Antibody recognition of a PqqD family protein

The target was a PqqD family protein from a Clostridiaceae bacterium, possibly a single domain of it: MKVCGNYIMRKIAGTNVIIPVEDSVVDLDGVIAVNNTAAFLFGKLMEETTFDELVDSLISEYDVTEEEARQDVQAFISILKEQKMLEE

The starting binder was an antibody Fv: VH: DVQLVESGGGLVQPGGSRKLSCAASGFTFSDYDMHWVRQAPEMGLEWVAYINSDGSTIYYGDTVKGRFTISRDNPKNTLFLQMTSLRSEDTAMYYCARGDSENEPFFNGALYWGQGTSVTVSS VL: NIMLTQSPSSLAVSAGERVTMSCKSTQSDDDDEYYYLLLAWYQQKPGQSPKLLIYWISKRDSGVPDRFTGSGSGTDFTLTINSVQPEDLAVYYCHQMGHPYTFGGGTKLEIK

Structure prediction before any mutation:
Amino acid sequence: MKVCGNYIMRKIAGTNVIIPVEDSVVDLDGVIAVNNTAAFLFGKLMEETTFDELVDSLISEYDVTEEEARQDVQAFISILKEQKMLEE
Amino acid sequence: DVQLVESGGGLVQPGGSRKLSCAASGFTFSDYDMHWVRQAPEMGLEWVAYINSDGSTIYYGDTVKGRFTISRDNPKNTLFLQMTSLRSEDTAMYYCARGDSENEPFFNGALYWGQGTSVTVSS
Amino acid sequence: NIMLTQSPSSLAVSAGERVTMSCKSTQSDDDDEYYYLLLAWYQQKPGQSPKLLIYWISKRDSGVPDRFTGSGSGTDFTLTINSVQPEDLAVYYCHQMGHPYTFGGGTKLEIK
């Protein structure tokens, strides 16, 4: 699984921001602000990956249980699917 | 419904102290960053202070730094602003405002305001 | 250290007219080139607390009528009301949505 389109991820004034770009042009309609966990997972989803790889990455980076990590990844993937941001 | 109700305002003499409270309901208070913003009579908005969800990160506006203290009591869903060394220019309506949730993956980065409580600093 | 300068300070128009108001930012630090994305607009009706209209330059908050549009880039931002209604009587503030959380001085809109 992988996110649709091209993005820049920035932390500006303490806020994680995901910025859609095409030929260095920002799409203001697609700008979203995210928490730290979402920014981390989104960054991994800019390249082809799997659910289990995302879970392993989250456990490796944060002090969370496997159950907590699976819940967080599933919730985030569900939101991205609802927003039509994942490649089918 | 999200509600923020400020209290503790009133008349105070210069050099005095005042503690404002903001009672939160309709959302999980402990998940959200919080702010104080003030508005002097017939004037614009001035940001005063920020506190993150667990109280580990705090910022102040330059005009109040060293005199005001923001704090929160998450079990009681309450935000506080302790004001000391009050000056006439601190006379304003003080608003409590809800910021972002650290437990929501997506957010709009904007403030949602209470009704305000008035502080008047006058001899 | 960022300042937000709004213009005009006030204006009066008839219902149904189109209104445009300006917010300009002074960017004086080494912040990210996308720092300008942090711009929001608030509406404050007489005797009320401010309410969010627009965030991220151009996105309307839930329940905000389509007649409100935000635009801009770099240091220049605009709020437009395409067909002003009597209930739009308010002061409008631009705001930076991150530290130092700066507000503009406001634009007062009156309806004749």

Numbering is sequential along each chain. HC and LC mark the antibody's heavy and light chains, and residues without a prefix belong to the target. All structures and outcomes were computed, with predicted complexes standing in for binding measurements.

The site was largely hydrophobic. CDR-H3 ran along the target's Ala33 to Asn35, hydrogen bonding through its backbone, and reached the helical Phe76 and Ile79. CDR-L1 covered the strands bearing Ile12 and Ile19, while CDR-L2 lay near Asp29 and Val31. The starting design served as the first running best.

The first trial was HC F107I + LC Y34W. HC Phe107 had packed on Thr15, Ala33, Val34 and Asn35 and shared a backbone hydrogen bond with Ala33; LC Tyr34 had touched Ile8, Ile19 and Val26. The modelled interface deteriorated. The antibody docked differently, with the isoleucine's backbone bonded to Asn35 and Thr37 and the tryptophan on Val17, Val31 and Ala33. Either mutation could have upset the fit.

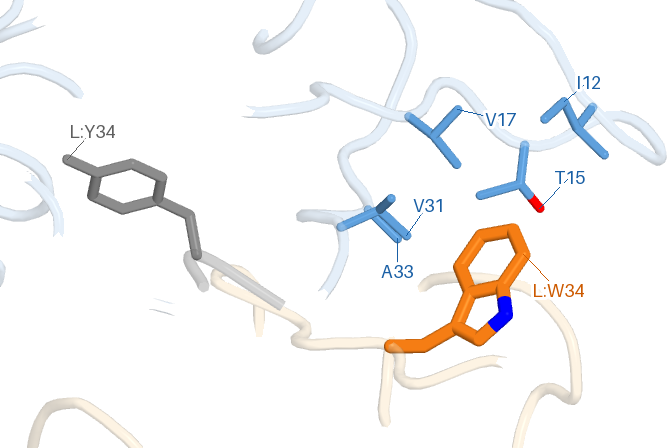
LC Y34W near Val17, Val31 and Ala33, with the old side chain gray, the new one orange and target residues blue. Throughout, dashed lines are the polar contacts of just the one model drawn; some don't hold up in repeat predictions, and the text doesn't count them.

LC L37V shortened a leucine that rested on Ile19. It came out far behind in the prediction, with no reliable binding mode. Valine, branched close to the backbone, may have lacked the reach to meet the target.

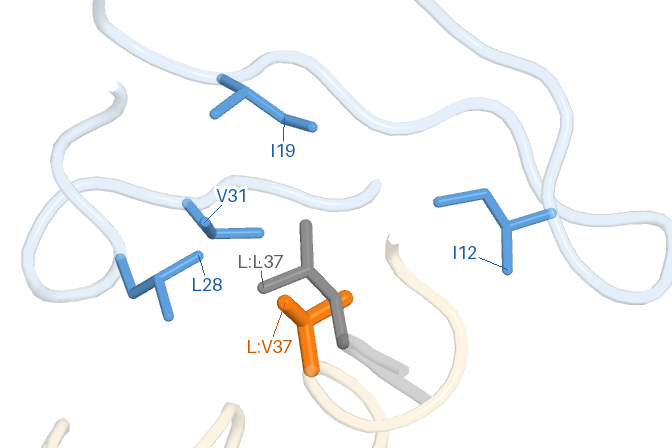
LC L37V with Ile12, Ile19, Leu28 and Val31.

HC F107G + LC L38I removed the ring lying along Ala33 to Asn35 and reshaped a leucine that touched Ile12. The modelled interface deteriorated sharply, and the antibody could not be placed with confidence. Glycine would sacrifice packing and loosen the loop, although the isoleucine may have contributed.

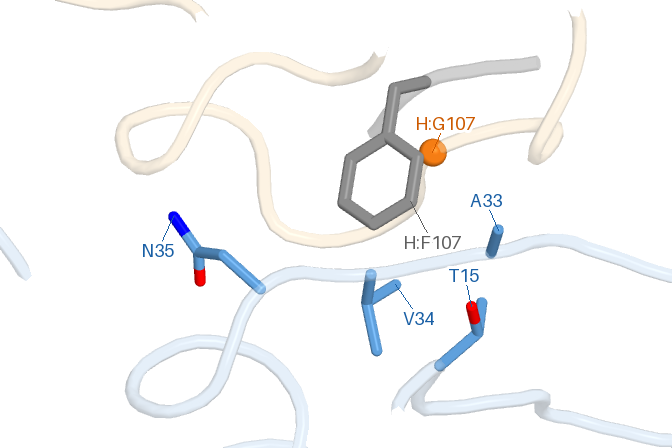
HC F107G with Thr15, Ala33, Val34 and Asn35.

In LC D32A + LC M97S, the aspartate had formed a salt bridge with Arg10, while the methionine had no consistent partner. The pair fell far behind in the prediction and gave no dependable complex. Loss of the charge pair was a plausible cause, but the mutations were not separated.

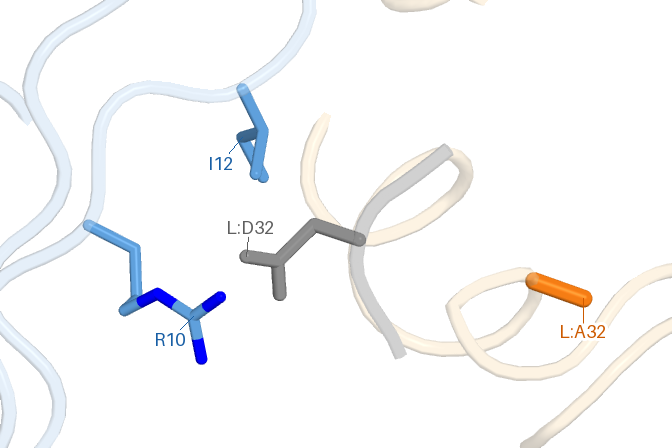
LC D32A with Arg10 and Ile12.

HC F107L alone replaced the ring on Thr15 and Ala33 to Asn35 with a branched aliphatic group. The modelled interface deteriorated. In a different binding orientation, the leucine only grazed Thr37 and Asp72, suggesting that the site needed the ring's size or flat shape as well as its hydrophobicity.

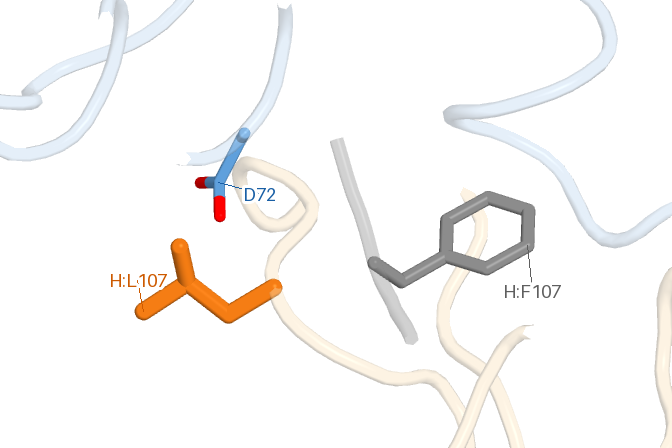
HC F107L near Asp72.

LC Y35G took away a tyrosine that packed on Ala13. This variant came out behind in the prediction. Glycine merely brushed Ile12, and LC Asp32 stopped packing on Arg10, although LC Leu37 gained Val31. The ring had probably both covered the target's loop and steadied CDR-L1.

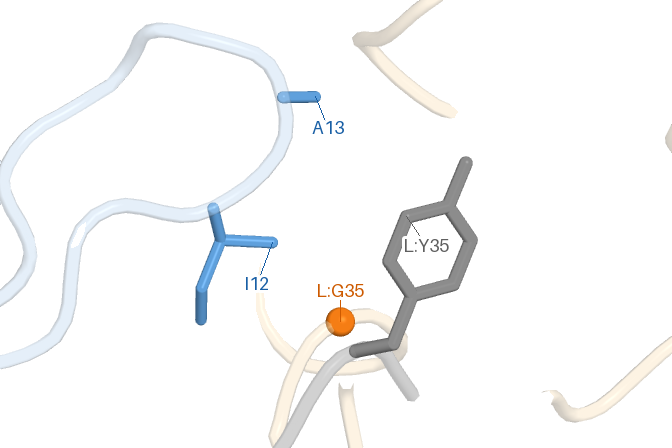
LC Y35G with Ile12 and Ala13.

HC F107Y + LC L38D added a hydroxyl to the ring beside Val34 and put a charge in place of the leucine on Ile12. The modelled interface deteriorated severely, leaving no trustworthy docking. A carboxylate against a hydrophobic strand would be costly, so the result did not rule out the tyrosine itself.

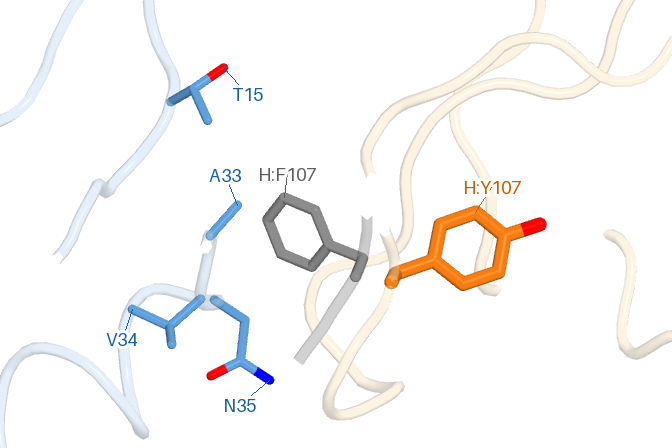
HC F107Y with Thr15, Ala33, Val34 and Asn35.

LC K59R exchanged a lysine that packed on Asp29 and hydrogen bonded to the backbone of Asp29 and Val31. The prediction was essentially unchanged, and the lysine stayed. Arginine kept those bonds, added one to the Leu28 backbone and packed on Val31. Either long, basic donor apparently suited these carbonyls.

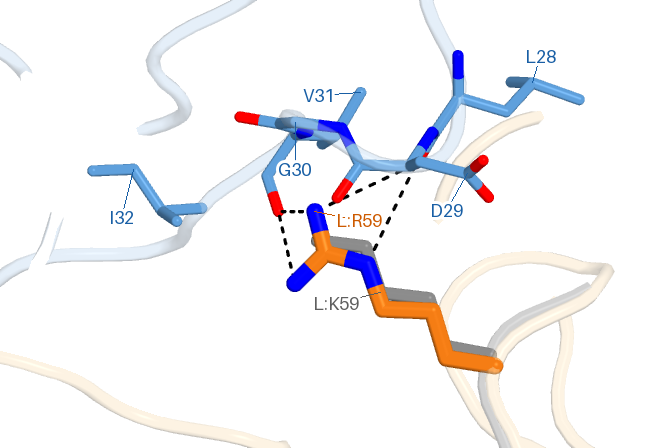
LC K59R with Leu28 to Ile32.

LC K59I substituted a hydrocarbon for the same lysine at Asp29 and Val31. It came out far behind in the prediction, without a credible complex. Isoleucine's side chain cannot donate hydrogen bonds, which probably explained the contrast with arginine.

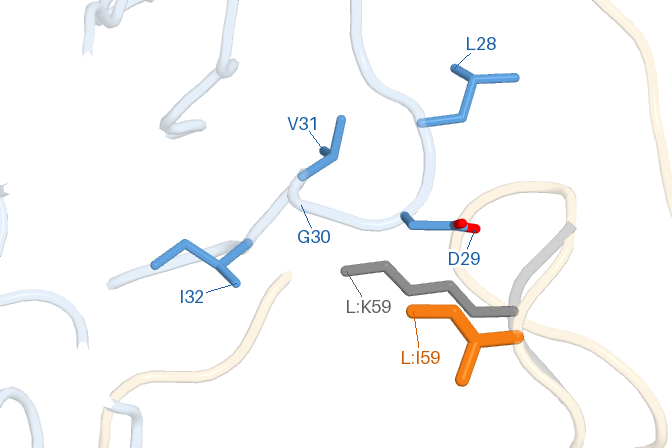
LC K59I with Leu28 to Ile32.

LC Y34H + LC I57V altered the tyrosine on Ile8, Ile19 and Val26 and an isoleucine that grazed Leu28. The modelled interface deteriorated. Neither replacement held a steady contact; the antibody shifted, LC Asp32 lost Arg10, and LC Leu38 moved from Ile12 to Ala33. The smaller, more polar histidine may have suited the hydrophobic patch poorly, though it was not tested alone.

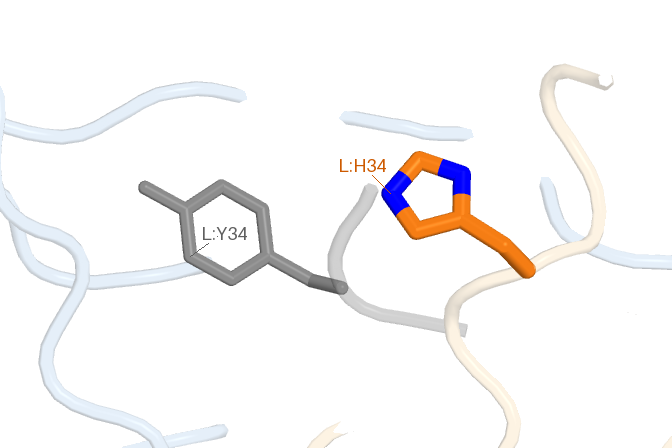
LC Y34H, with no target residue near enough to draw.

HC P105A + LC M97I changed a proline that packed on Phe76 and Ile79, along with the methionine that lacked a steady contact. The pair came out behind in the prediction. Alanine retained Phe76 and the proline's backbone bond to Asn35 but lost Ile79, while the isoleucine found no partner. Reduced coverage of the helix was a possible reason.

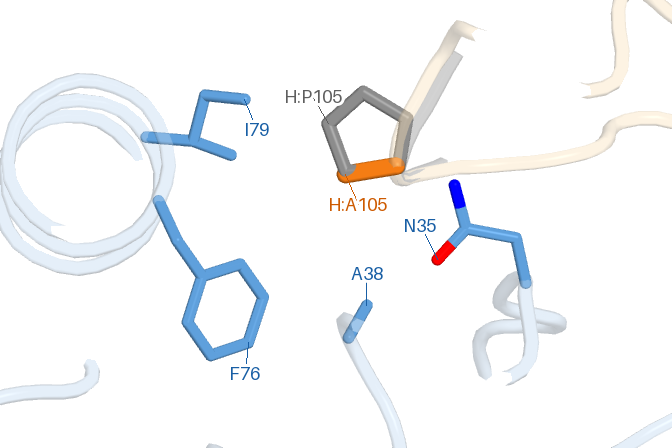
HC P105A with Asn35, Ala38, Phe76 and Ile79.

LC L37K introduced a long, charged side chain where leucine had touched Ile19. The modelled interface improved, and this became the running best. Lysine packed on Leu28 and Asp29 and formed a salt bridge with Asp29. As the antibody shifted, HC Tyr59 engaged Ala13 and LC Tyr36 met Val17, while LC Asp32 left Arg10 and LC Leu38 left Ile12. Reaching the acidic residue, which the shorter, uncharged leucine and valine could not pair with, probably favored the new arrangement.

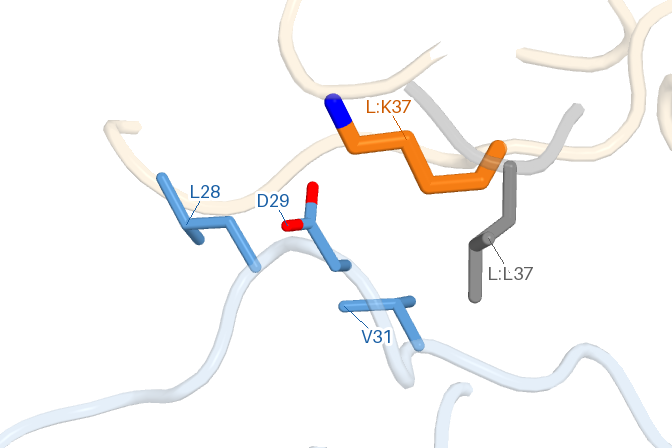
LC L37K with Leu28, Asp29 and Val31.

HC Y59F removed the hydroxyl from the tyrosine that now packed on Ala13 and hydrogen bonded to its backbone. The prediction stayed about level, and tyrosine was retained. Phenylalanine preserved the packing without the bond, so the hydroxyl seemed to add little.

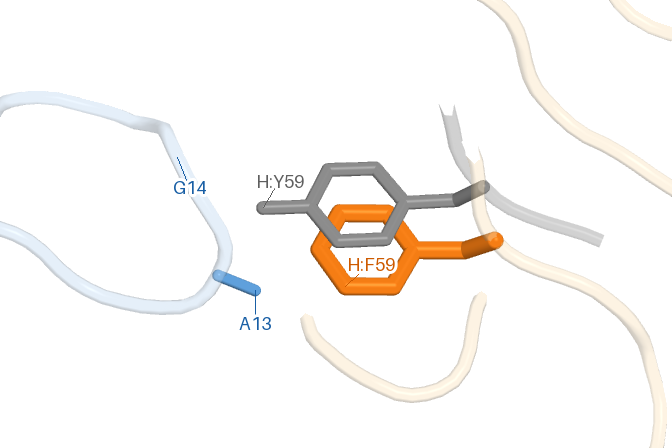
HC Y59F with Ala13 and Gly14.

HC P105F + HC F106L changed the proline on Phe76 and Ile79 and its neighbor, which in the starting complex had covered those residues plus Ile32 and Val34. The pair came out far ahead in the prediction and joined LC L37K in the running best. HC Phe105 kept the Asn35 backbone bond and spread across Thr37, Ala38, Asp72, Ala75, Phe76 and Ile79. HC Leu106 touched only Ile79, and LC His99 gained a bond to the Ala13 backbone. The relocated ring likely filled the space between the helices, perhaps with the leucine making room.

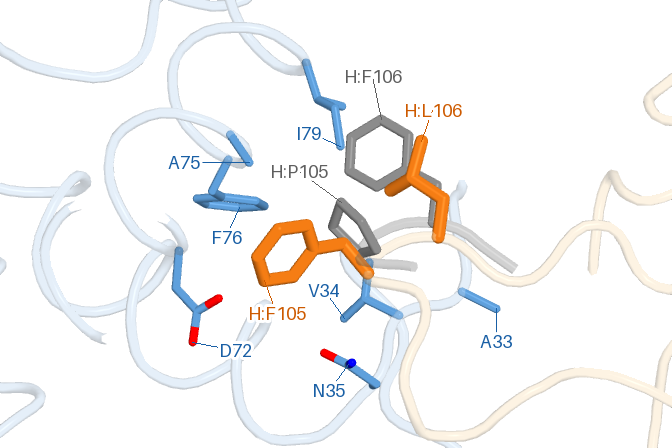
HC P105F + HC F106L with Ala33 to Asn35, Asp72, Ala75, Phe76 and Ile79.

LC L38R enlarged and charged a leucine that by now only brushed Ala33. The modelled interface deteriorated. Arginine packed on Ile32, but LC His99 lost its bond to Ala13. The charge gained no acidic partner and may have been unwelcome on this hydrophobic strand.

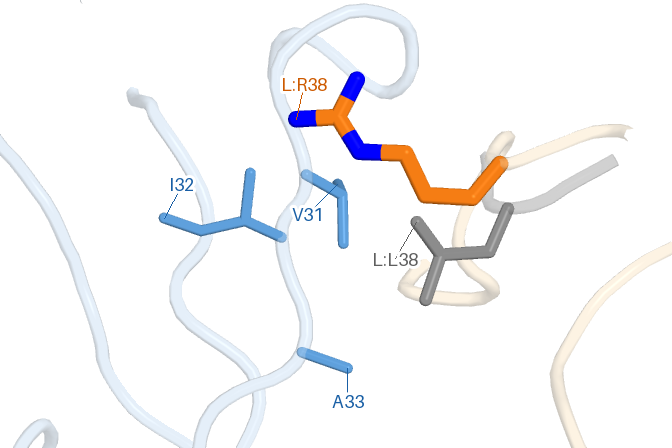
LC L38R with Val31, Ile32 and Ala33.

HC F105V shrank the ring that spanned the helices from Thr37 to Ile79. It came out behind in the prediction. Valine kept the Asn35 bond but packed only on Phe76 and Ile79, and HC Tyr59 and LC His99 lost their bonds to Ala13. Gains elsewhere, including a salt bridge from LC Asp31 to Arg10, did not compensate. This single mutation supported a role for the ring's broad coverage.

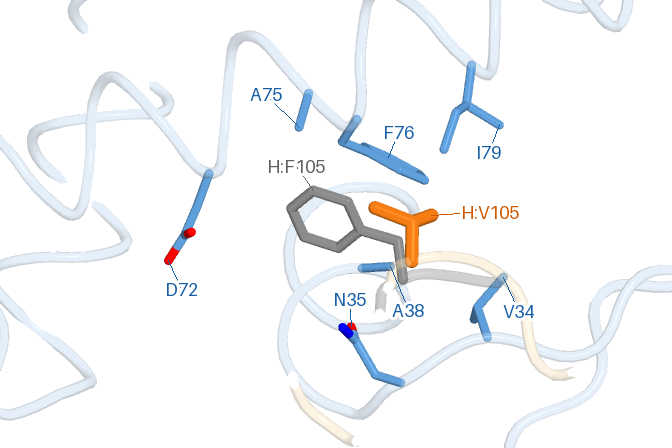
HC F105V with Asn35, Ala38, Asp72, Ala75, Phe76 and Ile79.

HC E102Y replaced a glutamate whose backbone hydrogen bonded to Asn35. The modelled interface deteriorated. That bond survived, while the one between LC His99 and Ala13 disappeared; the local contacts offered no clear explanation.

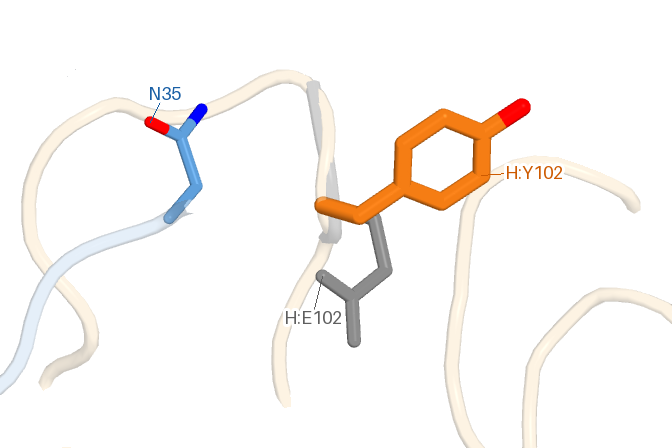
HC E102Y beside Asn35.

The best design overall carried LC L37K + HC P105F + HC F106L and came out far ahead of the start, with a confidently predicted interface: VH: DVQLVESGGGLVQPGGSRKLSCAASGFTFSDYDMHWVRQAPEMGLEWVAYINSDGSTIYYGDTVKGRFTISRDNPKNTLFLQMTSLRSEDTAMYYCARGDSENEFLFNGALYWGQGTSVTVSS VL: NIMLTQSPSSLAVSAGERVTMSCKSTQSDDDDEYYYKLLAWYQQKPGQSPKLLIYWISKRDSGVPDRFTGSGSGTDFTLTINSVQPEDLAVYYCHQMGHPYTFGGGTKLEIK

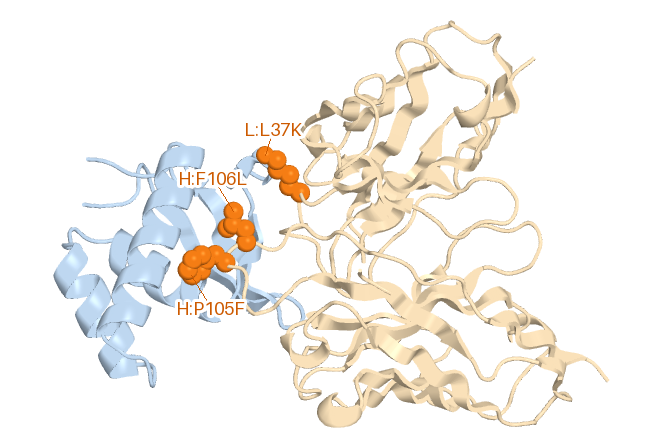
The final complex, with the target pale blue, the binder pale orange and the mutated side chains as orange spheres.

The predictions favored a CDR-H3 bonded through its backbone to Ala33 and Asn35, with phenylalanine at HC 107 along the strand and at HC 105 between the helices, next to leucine at HC 106. Near Asp29 they favored long, basic donors: lysine or arginine at LC 59, and lysine at LC 37, which in the final model bonded to the Asp29 backbone. Aromatic rings suited LC 34 on the hydrophobic patch around Ile19 and HC 59 on Ala13, where the hydroxyl was dispensable. They disfavored smaller side chains at HC 105, HC 107, LC 35 and LC 37, a hydrocarbon at LC 59, arginine at LC 38 and tyrosine at HC 102.